Minibinder designs against a bacterial S-adenosylmethionine decarboxylase proenzyme

The surface the binder covers on this bacterial S-adenosylmethionine decarboxylase proenzyme is a face of beta strands bordered by loops, with hydrophobic, polar and charged side chains mixed across it. The binder has 66 residues, in two helices joined by a loop. All structures and binding outcomes here are computed, not measured.

Target sequence: MQSLGRHVLAEIYGCRFEVLNDVKKVEDIMVNAALEAGAEIREFVFHKFSPQGVSGVVVISESHLAIHTWPELGYAALDVFTCGDRVNPWDACNYVAEMFSAGDMKASEVKRGLMEQPEERLVANM

Starting binder sequence: SERAKRILRVIAILLKETGDFVEAYVEAKNGKTPYIPETEEEFIITVETTLARIETALEMLAEEQQ

Here is the predicted structure of the unmutated complex.
Amino acid sequence: MQSLGRHVLAEIYGCRFEVLNDVKKVEDIMVNAALEAGAEIREFVFHKFSPQGVSGVVVISESHLAIHTWPELGYAALDVFTCGDRVNPWDACNYVAEMFSAGDMKASEVKRGLMEQPEERLVANM
Amino acid sequence: SERAKRILRVIAILLKETGDFVEAYVEAKNGKTPYIPETEEEFIITVETTLARIETALEMLAEEQQ
Repeated sequence: MQSLGRHVLAEIYGCRFEVLNDVKKVEDIMVNAALEAGAEIREFVFHKFSPQGVSGVVVISESHLAIHTWPELGYAALDVFTCGDRVNPWDACNYVAEMFSAGDMKASEVKRGLMEQPEERLVANM
Repeated sequence: SERAKRILRVIAILLKETGDFVEAYVEAKNGKTPYIPETEEEFIITVETTLARIETALEMLAEEQQ
């Protein structure tokens, strides 16, 4: 049984202001998170907002990773949406939290259209 | 600019992903696939999140033109 996609929403806490406010560091961490999770990157774009904060999107084959940071709170919101089973979104989230040296991460997976389907084996068991 | 093209490419891909996701949801609700979201709220959260990323990319594009 397969889902339509996996969407992990992660809240990352206890990060240093200067790291979350550095667009190049945030970009490097997010791109490497995608590569470590086994993704093929298609495009990415990152942007530094005034007076602080970074947003970015890494688009991979049929999915994406996105982040927005609040350096003043030591907080980042990360979402990883994947289709298929090539990329484990939890691996990407864990990598990002580790590279930001986060004090804590709270994450949950939003599942859509999940069905367990052993029916081909059911026929064999009849 | 090259950066503007990259931003537009990201927007185009996110729009396609969002449309594909919504269409898959409609097909699931009509019983055409075995995939059924656990709740309608989870579907809405995913759509709202992806739309927010598109809005952010549009802001990046607007600032690139300034």

The starting binder has no reliable predicted placement on the target. Each design is made from, and compared with, the parent sequence, meaning the best one so far. All changes are to the binder.

V10I in the first helix and Y35P in the loop are evaluated together, and the predicted effect on binding is unfavorable. The model cannot place the binder before or after, so no contacts explain the result.

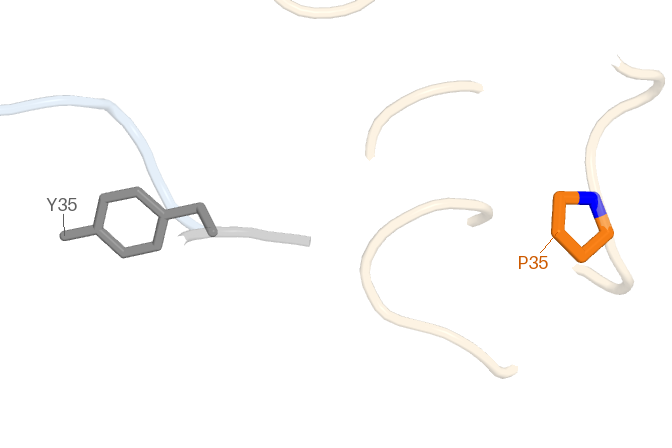
Y35P in an overlay with no target residue near enough to draw; close-ups show the old side chain in gray, the new in orange and target residues in blue. Here and below, any dashes link polar atoms that lie close in one sampled model; the description keeps to bonds found in a majority of the models.

Predicted binding by the P34D variant trails that of the parent sequence. An acid replaces a rigid loop proline, but the placement stays uncertain and offers no explanation.

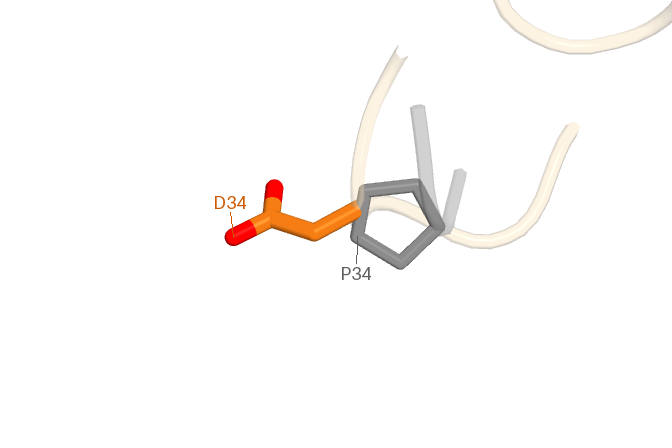
P34D in an overlay, with no target residue near enough to draw.

The binder with I36V in the loop and E42M in the second helix is expected to underperform the parent sequence. It too fails to settle on the target, and the effects of the two changes cannot be separated.

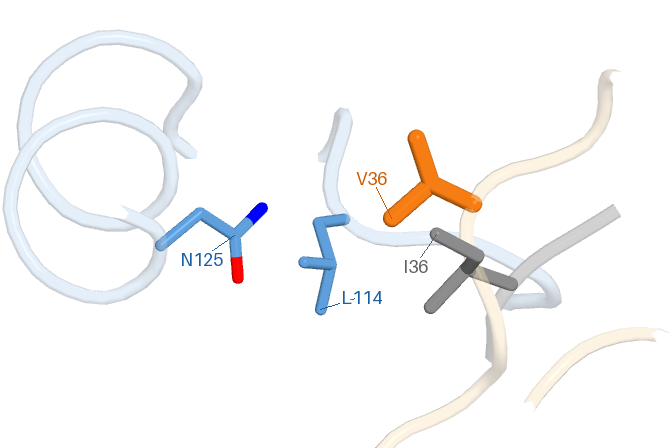
I36V in an overlay, with target L114 and N125.

For T56D, in the second helix, the computed call on binding is favorable. The binder now takes a defined position, with D56 lying against target S55 and hydrogen bonding to both it and target H68. A short carboxylate is a good acceptor for serine and histidine donors, and it plausibly anchors the helix where threonine could not. T56D is carried forward.

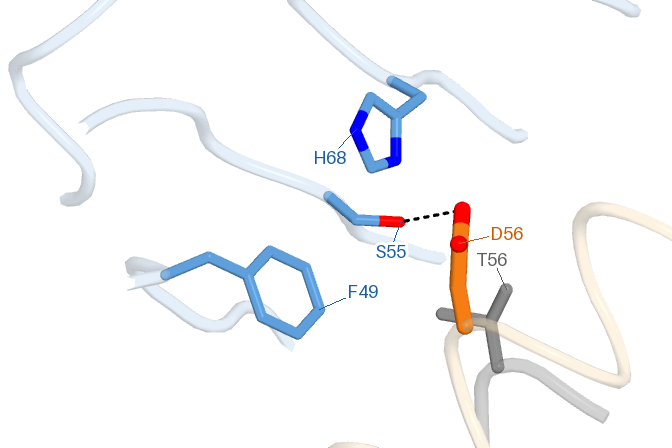
T56D with target F49, S55 and H68.

Modelled binding by the P34E variant resembles that of the parent sequence, which is retained. Neither side chain holds a lasting contact with the target. Elsewhere, binder I7, I13 and F21 pick up packing on target V45, R42 and L4, respectively, while D56 loses its hydrogen bond to target S55, and these shifts may cancel.

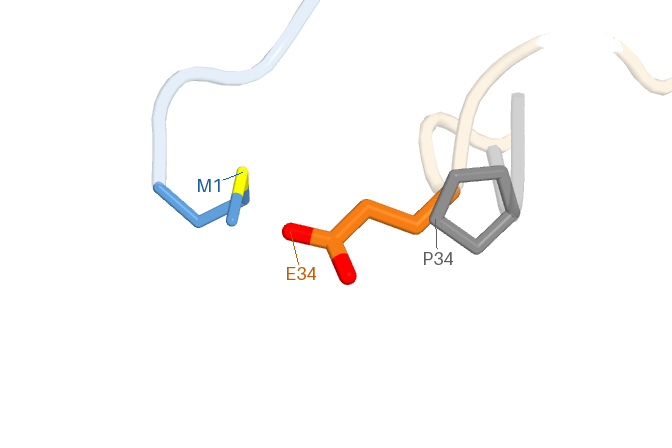
P34E in an overlay, with target M1.

The binder with P34I, Y35F, I36W and D56Y is predicted to fall far below the parent sequence, and its placement becomes unreliable. In the parent, Y35 rests on target L4, G113 and L114, I36 grazes target L114, and D56 bonds to target S55 and H68. Putting a large ring in place of that aspartate is a likely cause, though the loop changes may share the blame.

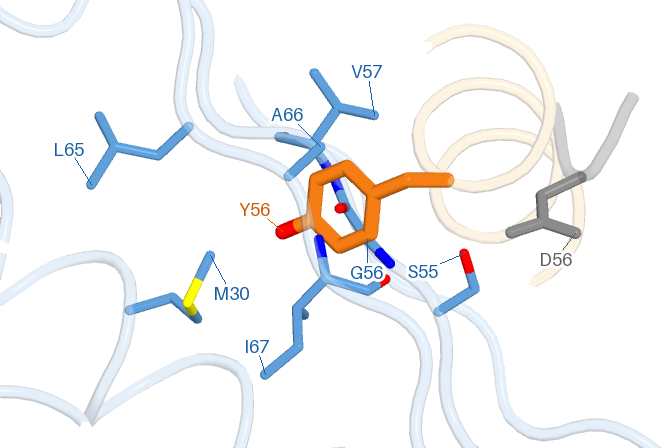
D56Y overlaid on the parent complex, with target M30, S55, G56, V57, L65, A66 and I67.

R6Q, in the first helix, is judged strongly unfavorable for predicted binding. The parent's R6 packs against target E43, forms a salt bridge with it and hydrogen bonds to the backbone of target F44. With glutamine the binder has no dependable position. A shorter, neutral, polar side chain apparently cannot replace what arginine supplies at this stage, whether that is charge or packing.

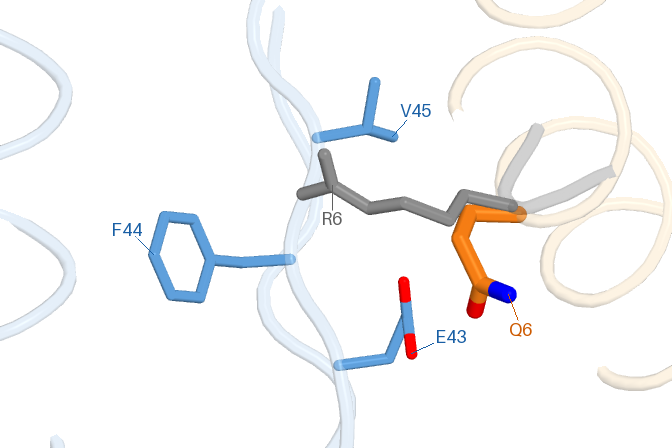
R6Q overlaid on the parent complex, with target E43, F44 and V45.

Computed binding by the R9H and E17M variant lags far behind that of the parent sequence, and the defined placement is lost. These first-helix changes remove the R9 salt bridge to target E43 and the E17 hydrogen bonds to target S63 and H64, beside its packing on target F81. Histidine is short and mostly neutral, and methionine is a poor hydrogen-bond partner, so either change could be responsible.

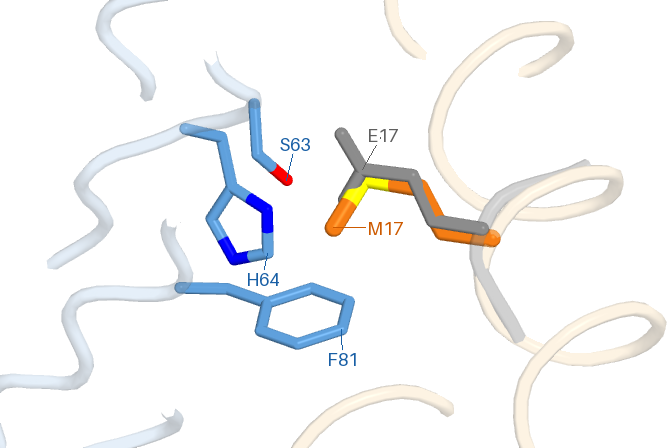
E17M overlaid on the parent complex, with target S63, H64 and F81.

The binder with T46V and T50E, both in the second helix, is predicted to outbind the parent sequence. T46 lay against target H7, whereas V46 packs on target V110, a natural hydrophobic match. E50 packs on target H7, which T50 only brushed, although it brings its charge near the acidic target D79. In the loop, I36 gains target R112 and Y35 leaves target L4. Improved packing may outweigh the repulsion, and both changes are kept.

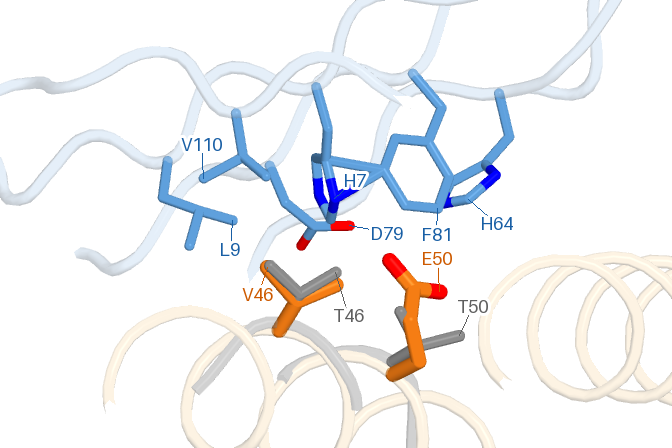
T46V and T50E with target H7, L9, H64, D79, F81 and V110.

E42D and A57L are evaluated together in the same helix, and the predicted effect on binding is favorable. Position 42 only skims target V110 with either acid. L57, however, reaches target V57, where alanine made no consistent contact. Binder V10 shifts from target V45 to V59, P37 meets target V110, and E17 gains a backbone hydrogen bond to target R112. The added hydrophobic contact is the more obvious explanation, but it is not tested alone. Both changes join the parent sequence.

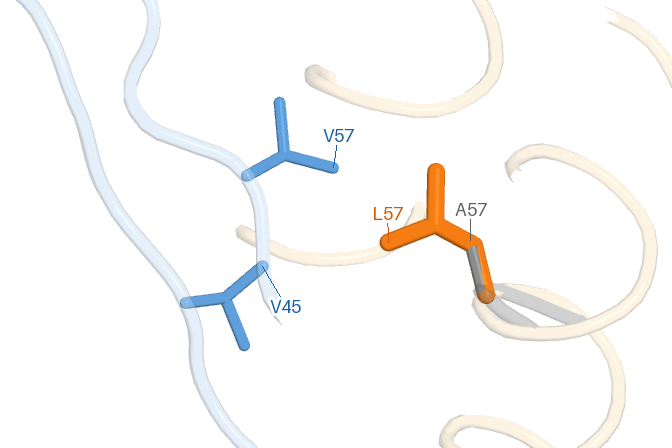
A57L with target V45 and V57.

Predicted binding by the I36V variant, this time with no accompanying change, surpasses that of the parent sequence. By now I36 has no persistent contact, while V36 packs on target E116 and forms a hydrogen bond, backbone to backbone, with target L114. Binder V10 and Y35 regain target V45 and L4, and the recent E17 and P37 contacts lapse. The smaller side chain may let the loop lie closer. I36V is kept; its earlier poor showing came alongside E42M, in a binder with no settled position.

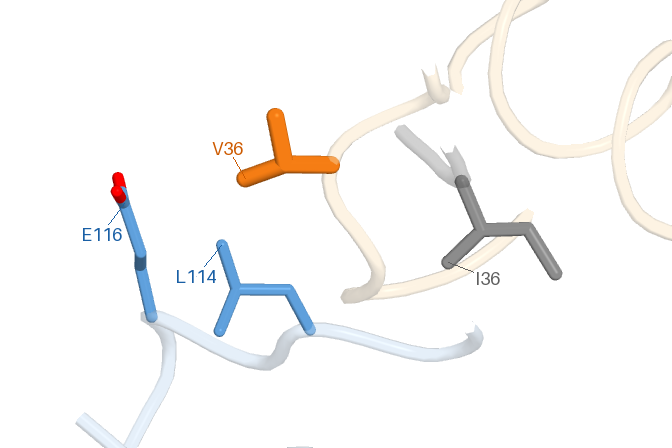
I36V in an overlay, with target L114 and E116.

The binder with A28G, in the first helix, is expected to bind less well than the parent sequence. Neither residue engages the target, yet V36 loses its contacts with target L114 and E116. Glycine tends to destabilize helices, so it may loosen the support for the following loop.

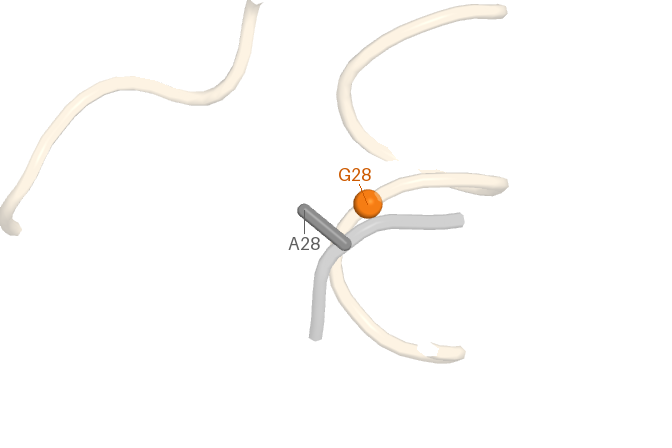
A28G, with no target residue near enough to draw.

For R3N, R9P, I45V and E63S together, the computed call on binding is strongly unfavorable. Position 3 loses its hydrogen bond to the backbone of target F46, and position 9 its salt bridge to target E43. S63 barely reaches target H47, to which E63 was hydrogen bonded. Position 45 still packs on target L9, and binder L14 gains target V57. The lost polar contacts and a proline within the first helix could each contribute.

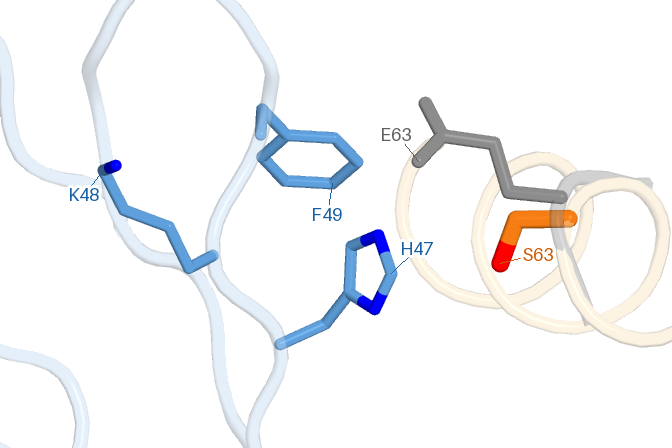
E63S with target H47, K48 and F49.

Modelled binding by the Y35F and R53D variant trails that of the parent sequence. Y35 lay across target L4, G113, L114 and M115, but F35 keeps only G113, and neighboring V36 loses its contacts. In the second helix, R53 formed a salt bridge with target D79 and a hydrogen bond to the backbone of target A77. D53 retains only the packing on target A66 and sets a negative charge beside D79. Repulsion and a looser loop are both plausible costs.

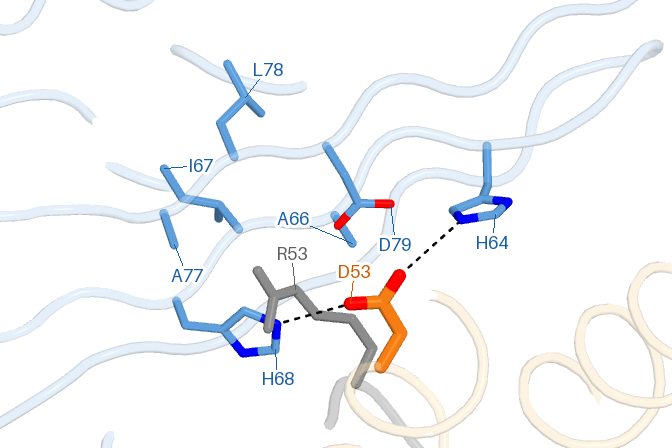
R53D with target H64, A66, I67, H68, A77, L78 and D79.

The binder with R6L, I13V, G19Y and I45L is predicted to outbind the parent sequence, and all four changes are kept. R6, which here has no salt bridge, packed on target E43 and bonded to the backbone of target F44. L6 gives up that bond but packs on both E43 and V45 of the target. V13 and L45 preserve packing on target V59 and L9, and Y19, like the glycine before it, stays off the target. Binder E17 recovers its backbone bond to target R112, while V36 leaves target E116. No single change can take the credit, but position 6 evidently can do without a charge; leucine may offer nonpolar packing that glutamine did not.

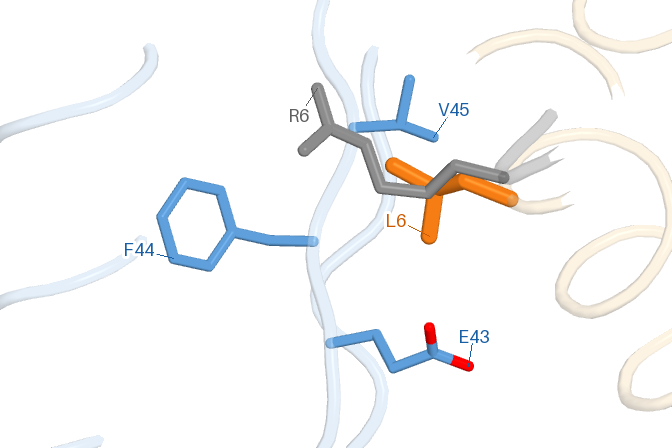
R6L with target E43, F44 and V45.

E63Y, near the end of the second helix, is evaluated as neutral for predicted binding, and the parent sequence stands. Tyrosine keeps the packing on target H47 without glutamate's hydrogen bond, which suggests that the bond is dispensable when a ring covers the histidine.

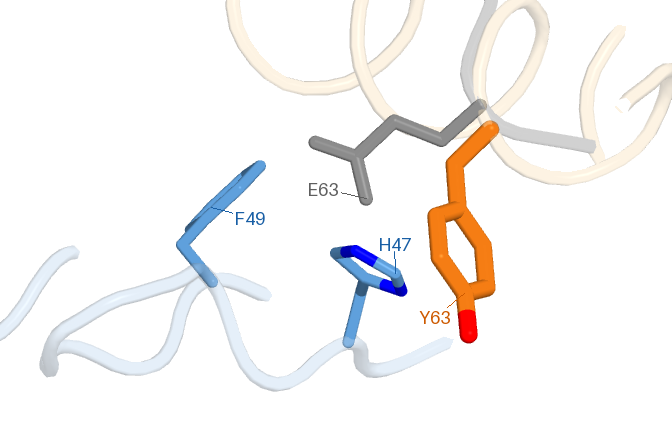
E63Y with target H47 and F49.

Computed binding by the F21D and E50G variant falls far short of that of the parent sequence, with no reliable placement left. In the parent, F21 of the first helix packs on target R112, and E50 now forms a salt bridge with that arginine while resting on target H7. The changes strip away both side chains that hold R112, and the glycine may also weaken the second helix.

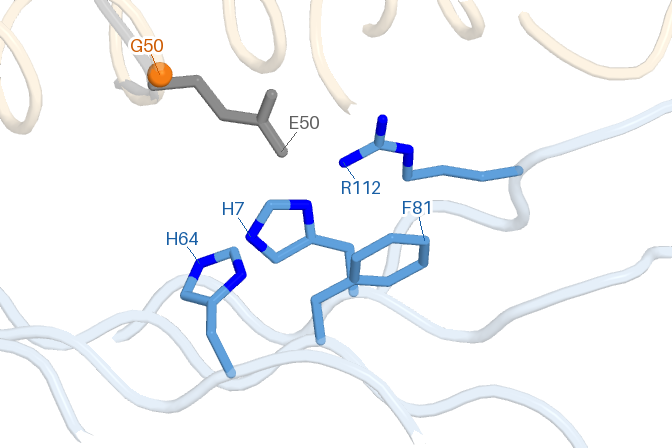
E50G overlaid on the parent complex, with target H7, H64, F81 and R112.

The binder with R9M and R53F is predicted to underperform the parent sequence. M9 packs on target E43, and F53 spreads over target A66, I67, H68 and D79. Lost are the arginines' salt bridges to target E43 and D79, the bond to the target A77 backbone, and the E50 salt bridge to target R112. Nonpolar contact seems a poor substitute for charge pairing at these acids, although the two changes are not separated.

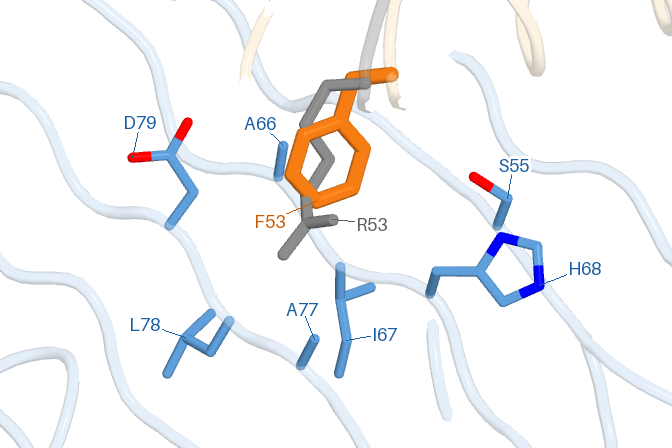
R53F with target S55, A66, I67, H68, A77, L78 and D79.

The best design overall is the one that added R6L, I13V, G19Y and I45L to T56D, T46V, T50E, E42D, A57L and I36V. Its predicted binding is far better than that of the starting binder, and its interface is modelled with confidence.

Final binder sequence: SERAKLILRVIAVLLKETYDFVEAYVEAKNGKTPYVPETEEDFILVVETELARIEDLLEMLAEEQQ

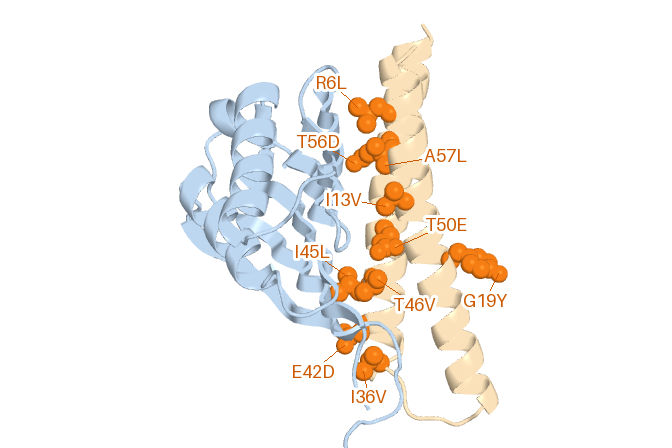
The final complex, with the target in pale blue, the binder in pale orange and side chains that differ from the start as orange spheres.

On this target, the predictions favor hydrophobic packing on the strands, held in register by matched polar groups. Binder L6, V10, V13, L57 and M60 cover the patch formed by target V45, V57 and V59, while binder L45 and V46 sit on target L9 and V110. Aliphatic side chains suit these places. Among the polar contacts, the clearest preference is for aspartate at binder position 56, facing target S55 and H68. Changes made in combination also point to arginines at binder positions 9 and 53 for target E43 and D79, glutamate at 17 for target H64, and an aromatic ring at 21 with glutamate at 50 for target R112. In the loop, valine is favored at 36, where it finally rests on target K111, R112 and G113. Binder position 63 accepts glutamate or tyrosine against target H47.

The predictions count against glutamine at binder position 6 and glycine at 28. With less certainty, they also disfavor a bulky ring at 56, an acid at 53, proline or glycine in place of helical contact residues, and trading the charged anchors for nonpolar side chains.